# Changes to a minibinder against Appr-1-p processing protein

The target was a bacterial Appr-1-p processing protein.

Target sequence: MKENNPKFIKGDILSKNITGHELIICQQVNCKGVMGAGLAKQIRDQFPRLYEKYRQKCLTTRNSNELLGEVQFYFTYGDQPGMDFIIANIFGQDGYGRDKCYTDYTALRKGLKEVRKVATPLPARTLTTVRIPYGMGCGLAGGKWETVCQIIKEELIAYGIPVEIWRMSL

Starting binder: EETYKKVKKEIKKLIEKLDFSDDDDDELDEILLKVYKKYKILQYYDKNDKELGKFIKKFIKVSQTSKNIDELENYQKELLKLLE

All structures and outcomes were computed rather than measured, with each effect judged by scoring a predicted interface.

## Trial 1: K61R

Binder K61, in helix 3, rested against target Y77 and was changed to arginine. Predicted binding was essentially unchanged, and the starting design remained the template. R61 contacted target T76 and Y77 and hydrogen-bonded to the backbone of both. Those bonds may have done little more than replace bonds to water.

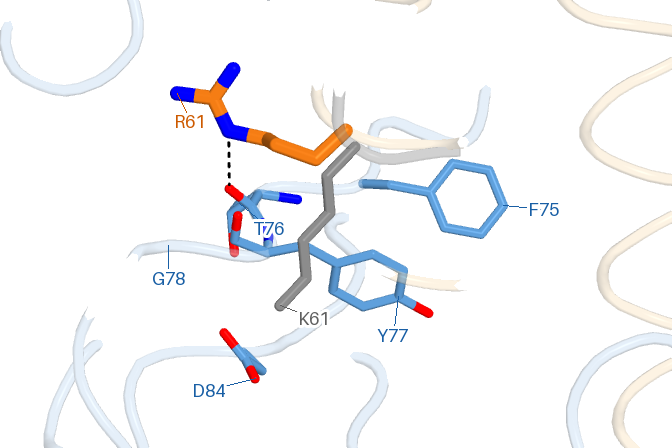
K61R near target F75, T76, Y77, G78 and D84, with the old side chain gray, the new one orange and target residues blue. In every panel, a dashed line is a polar contact in that particular model; the text counts only contacts that most of the models share.

## Trial 2: D26E

In helix 2, binder D26 only grazed target K57. Lengthening it to glutamate left the ranking about the same, and the change was dropped. E26 reached far enough to form a salt bridge with that lysine, but the charge pair appeared to be worth little.

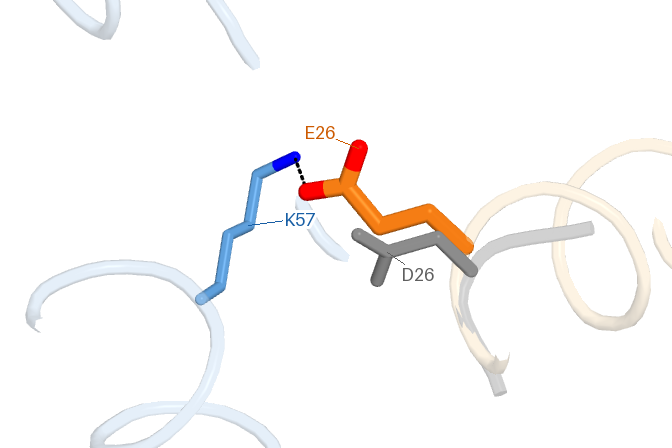
D26E beside target K57.

## Trial 3: K61G

Glycine replaced binder K61, removing the side chain that lay against target Y77. The variant ranked better and became the template. G61 made only glancing contact with target Y77 and G78. Elsewhere, binder Y39 gained a hydrogen bond to target E22, while binder L33 and Y44 lost contact with target F75 and R125, respectively. Removing a long side chain may have let the binder settle more favorably against this target loop.

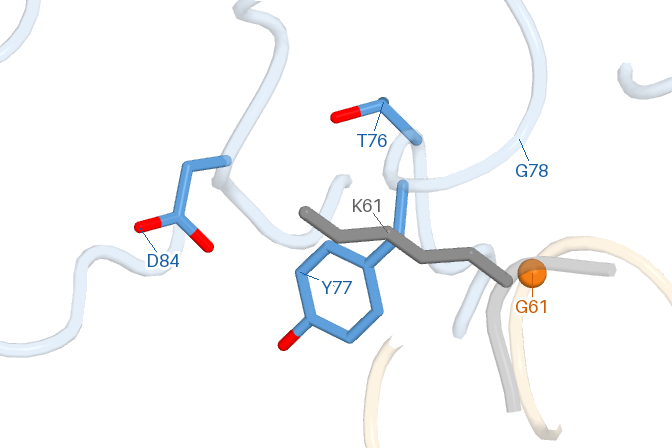
K61G with target T76, Y77, G78 and D84.

## Trial 4: G61N+Q64L

Binder G61 lay at the edge of target Y77 and G78. Binder Q64, also in helix 3, contacted target Y74 and F75, hydrogen-bonded to the F75 backbone and made a backbone hydrogen bond to target R49. With asparagine and leucine in their places, predicted binding was far weaker, and the template was kept.

N61 leaned on target Y77. L64 retained the R49 bond and F75 packing but lost the bond to the F75 backbone. Salt bridges from binder D25 and D26 to target K53 and K57 also disappeared. Leucine's lack of a polar tip was a plausible cause, although neither change was tested alone.

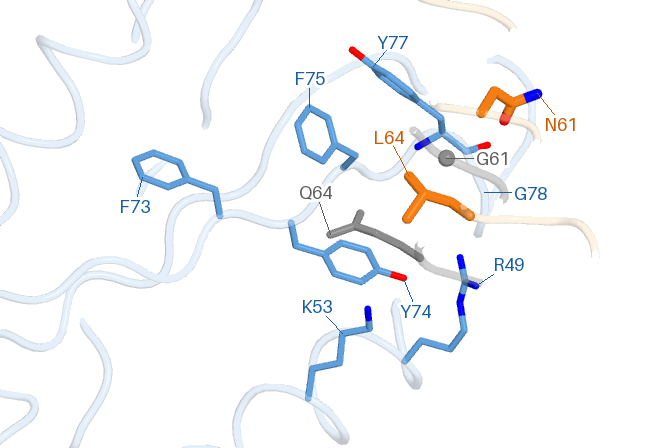
G61N+Q64L among target R49, K53, Y74, F75, Y77 and G78.

## Trial 5: L33Y+Y36T

Two helix 2 residues changed together. Binder L33 had touched target F73 and V118, while binder Y36 had covered target F75, I86 and V118 and hydrogen-bonded to target E22. The pair ranked far worse and was discarded. The variant could not be placed reliably on the target, so its contacts were unknown. Threonine may have been too small to cover the hydrophobic patch, tyrosine too bulky at position 33, or both.

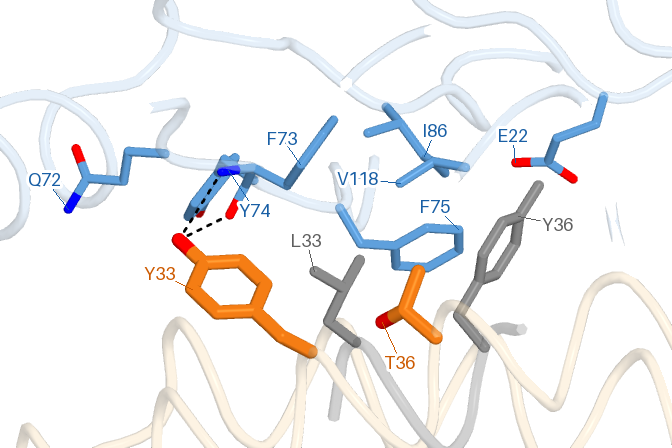
L33Y+Y36T with target E22, F73, F75, I86 and V118.

## Trial 6: Q43A

Binder Q43, in helix 2, brushed target E22 and T126 and was trimmed to alanine. The variant was level with the template by the score and was not adopted. A43 had no lasting target contact. Binder Y36 gained packing against target E22 and binder K40 bonded to the target V118 backbone, while binder K37 and I41 lost target P121 and P123. These gains and losses may have offset each other.

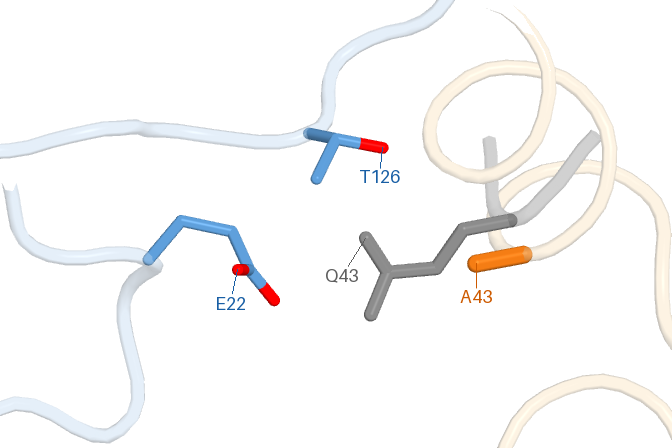
Q43A near target E22 and T126.

## Trial 7: L33Y

Binder L33, seated against target F73 and V118, was changed to tyrosine on its own. The variant underperformed in silico, so leucine stayed. Y33 kept both contacts and added a hydrogen bond to target E114. Binder Q64 gained a bond to the target F73 backbone, and binder I60 lost contact with target Y77. The larger, stiffer ring probably suited this hydrophobic site less well, despite the added bonds.

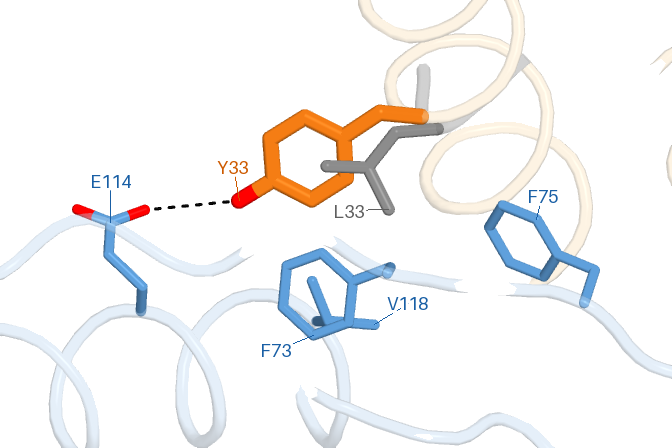
L33Y with target F73, F75, E114 and V118.

## Trial 8: K40L+T65S

Binder K40, in helix 2, lay against target P121 and T126 and hydrogen-bonded to target T128 and the A119 backbone. Binder T65, in helix 3, touched target G78. Changing them to leucine and serine made predicted binding stronger, and this variant became the template.

L40 nestled against target E22 and P121, while S65 skimmed target R49, Y74, G78 and D79. Binder Q64 gained contact with target K53 and a bond to the target F73 backbone, and binder Y36 lost its bond to target E22. Leucine may have suited the nonpolar proline ring, and the smaller serine may have let Q64 approach the target strand. The trial could not separate these effects.

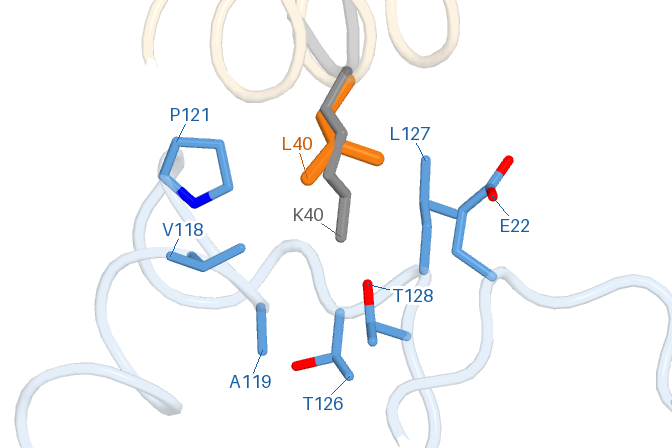
K40L with target E22, A119, P121, T126 and T128.

## Trial 9: D24T

Binder D24, a loop residue with no persistent target contact, became threonine. The ranking hardly moved, and the template stood. T24 likewise stayed free of the target, which probably explained the indifference. Binder Q64 lost its contact with target K53 at no evident cost.

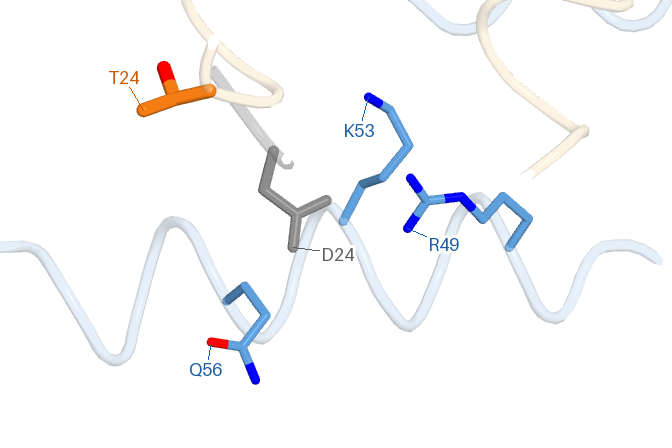
D24T with target R49, K53 and Q56.

## Trial 10: L40H+Q64W

Histidine replaced binder L40, which touched target E22 and P121. Tryptophan replaced binder Q64, which contacted target K53, Y74 and F75 and hydrogen-bonded to target R49 and the F73 and F75 backbone. The result was far inferior by the score and was set aside.

H40 kept only the E22 contact. W64 lay along target F73, Y74 and F75 and retained the F73 bond, but lost K53 and the bonds to R49 and F75. Binder Y36 regained its bond to target E22. As in trial 4, losing the glutamine's hydrogen bonding was a likely cost, though losing P121 could also have mattered.

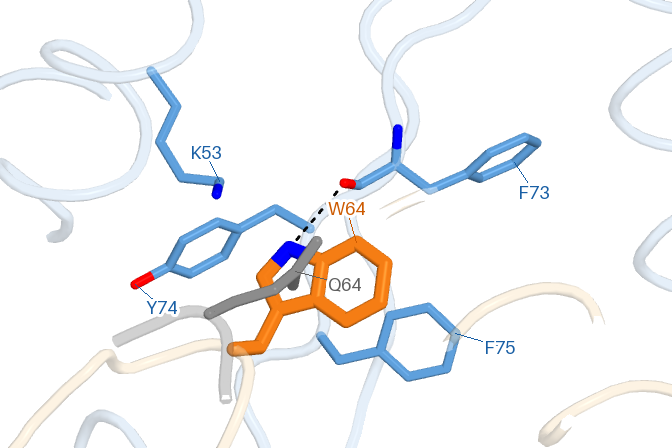
Q64W against target K53, F73, Y74 and F75.

## Trial 11: K57F

The binder's own K57, in helix 3, formed salt bridges with target E22 and D84 and touched target Y77. Phenylalanine there gave weaker predicted binding and was not kept. F57 contacted target F75, Y77 and D84, but both salt bridges were gone, and binder Q64 lost target K53. Aromatic packing apparently could not replace a positive charge between two acidic residues.

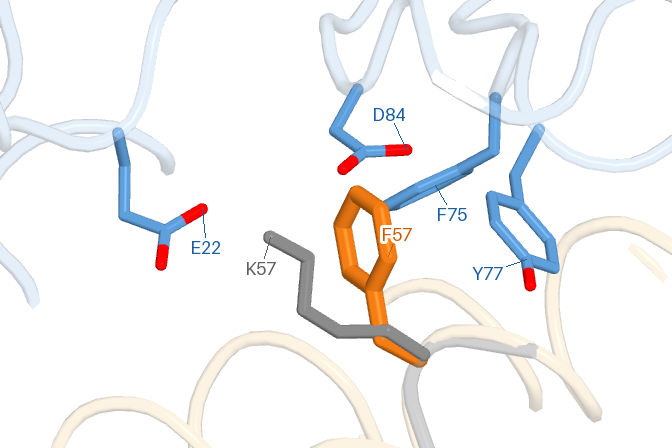
Binder K57F with target E22, F75, Y77 and D84.

## Trial 12: E84S

The binder's C-terminal E84, which had no stable contact with the target, was changed to serine. The two designs performed alike in silico, and the template was retained. S84 made no steady contact either, presumably lying too far from the interface to matter.

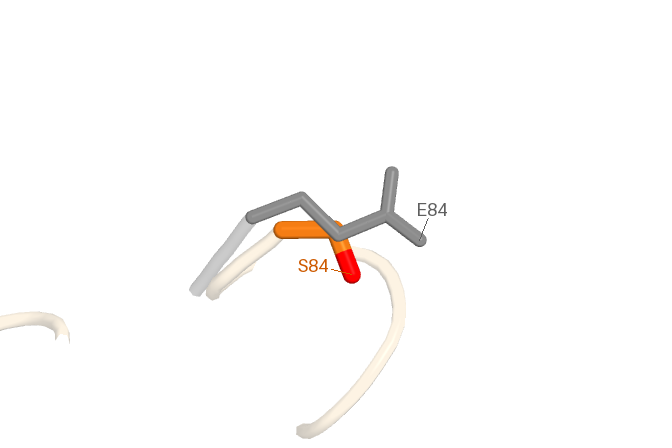
Binder E84S, with no target residue near enough to be drawn.

## Trial 13: D26W

In the current template, binder D26 formed a salt bridge with target K57. A tryptophan in its place ranked about the same and was not carried forward. W26 lay against target K57 and F91, while binder Y36 and S65 gained hydrogen bonds to target E22 and the G78 backbone, respectively. The new contacts may have balanced the lost charge pair, and together with trial 2 this suggested a tolerant position.

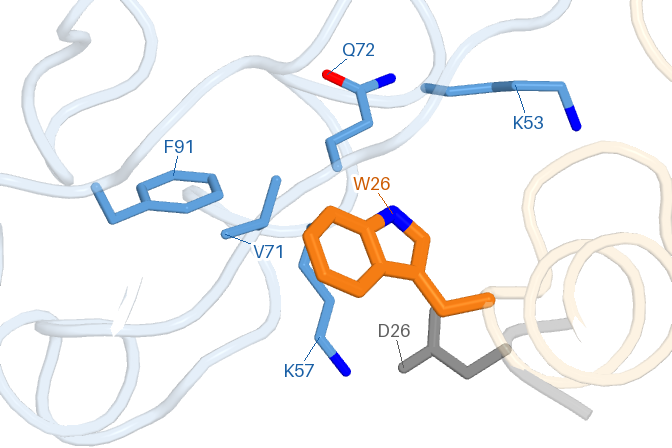
D26W near target K53, K57, V71, Q72 and F91.

## Trial 14: D23F+L33F

Phenylalanine replaced both binder D23, a loop residue without steady target contact, and binder L33, which touched target F73 and V118. The variant ranked worse, leaving the template in place. F23 found no lasting partner. F33 kept the leucine's contacts and added target F75, but binder K37 lost target V118 and binder Q64 lost target K53. Given trial 7, a ring at position 33 was the likelier cause, though D23F could not be excluded.

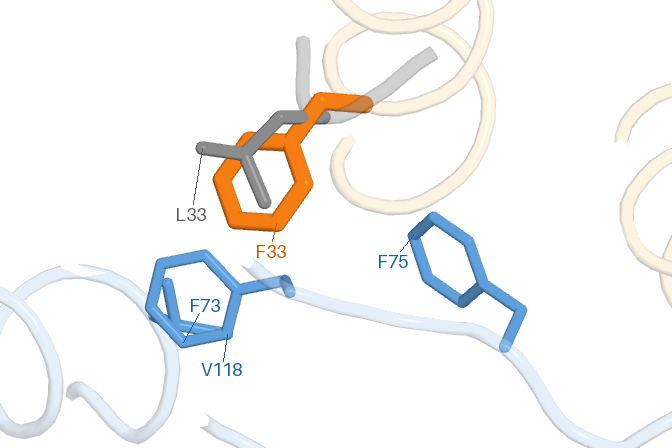
L33F with target F73, F75 and V118.

## Trial 15: Q43A

Binder Q43, now in faint contact with target E22 alone, was again changed to alanine, this time on the template carrying K40L+T65S. Predicted binding was far weaker, and glutamine stayed. No dependable binding arrangement emerged, and the glutamine's slight contact did not explain the drop. The contrast with trial 6 could have reflected the changed background or uncertainty in the prediction.

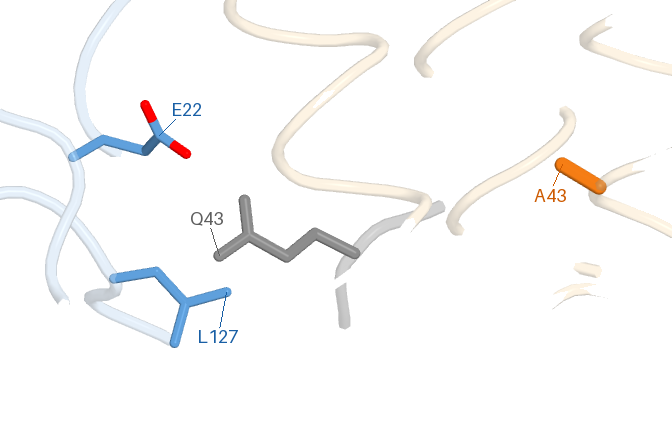
Q43A, laid onto the earlier design's pose, with target E22 and L127.

## Trial 16: Y39V+Y44D

In helix 2, binder Y39 touched and hydrogen-bonded to target E22, and binder Y44 rested on target R125. Changing them to valine and aspartate made no appreciable difference to predicted binding, so both tyrosines were kept.

V39 had no steady target contact. D44 touched target A124 and R125 and hydrogen-bonded to target T126 and the R125 and T126 backbone. Binder L33 gained target F75 and binder Y36 bonded to target E22, while binder K57 lost its salt bridge with target D84. New bonds to the target loop may have compensated for the losses.

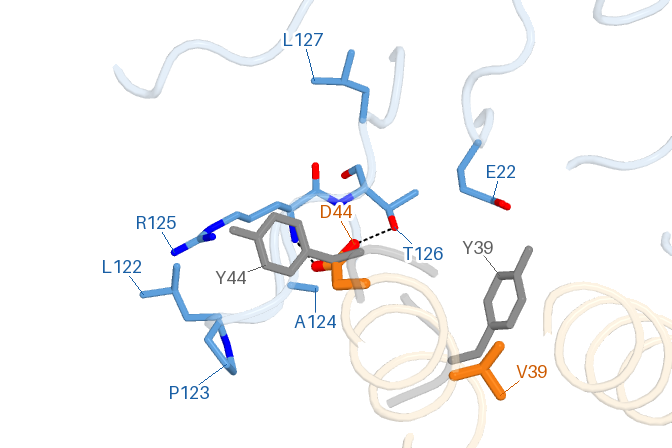
Y39V+Y44D with target E22, A124, R125 and T126.

## The final design and what the target favored

The best design came from trial 8 and carried K40L+K61G+T65S. It ranked far better than the start, and its interface was predicted with confidence.

Final binder: EETYKKVKKEIKKLIEKLDFSDDDDDELDEILLKVYKKYLILQYYDKNDKELGKFIKKFIGVSQSSKNIDELENYQKELLKLLE

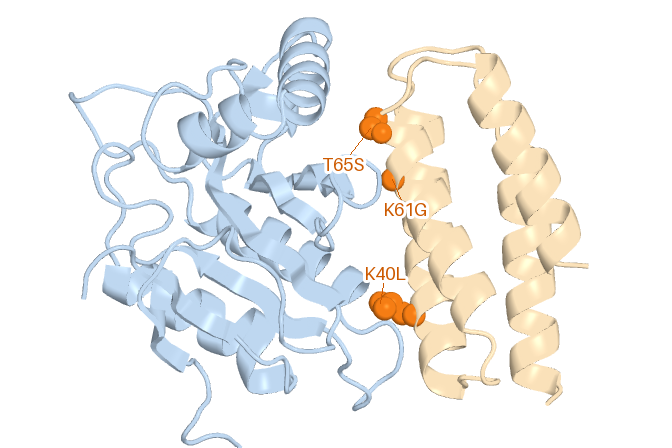
The whole final complex, with the target pale blue, the binder pale orange and side chains that differ from the start as orange spheres.

The predictions favored a binder that covered the hydrophobic patch of target F73, F75, I86 and V118, using binder L33, Y36, I60 and the long side chain of K37. At binder position 33, leucine fared better than aromatic rings, even though the rings added contacts.

Around that patch, they favored specific polar partners: a positive charge at binder position 57 for target E22 and D84, and glutamine at binder position 64 for the backbone of target F73 and F75. Hydrophobic replacements at either position looked best avoided, although Q64 was never changed alone.

Beside the target loop at Y77 and G78, glycine at binder position 61 was preferred to a long basic side chain. Binder L40, against target P121, and the small S65 were favored as a pair, and in their presence Q43 was safer left in place. Changes at binder positions 24, 26 and 84, and the paired change at 39 and 44, were tolerated but brought no predicted gain.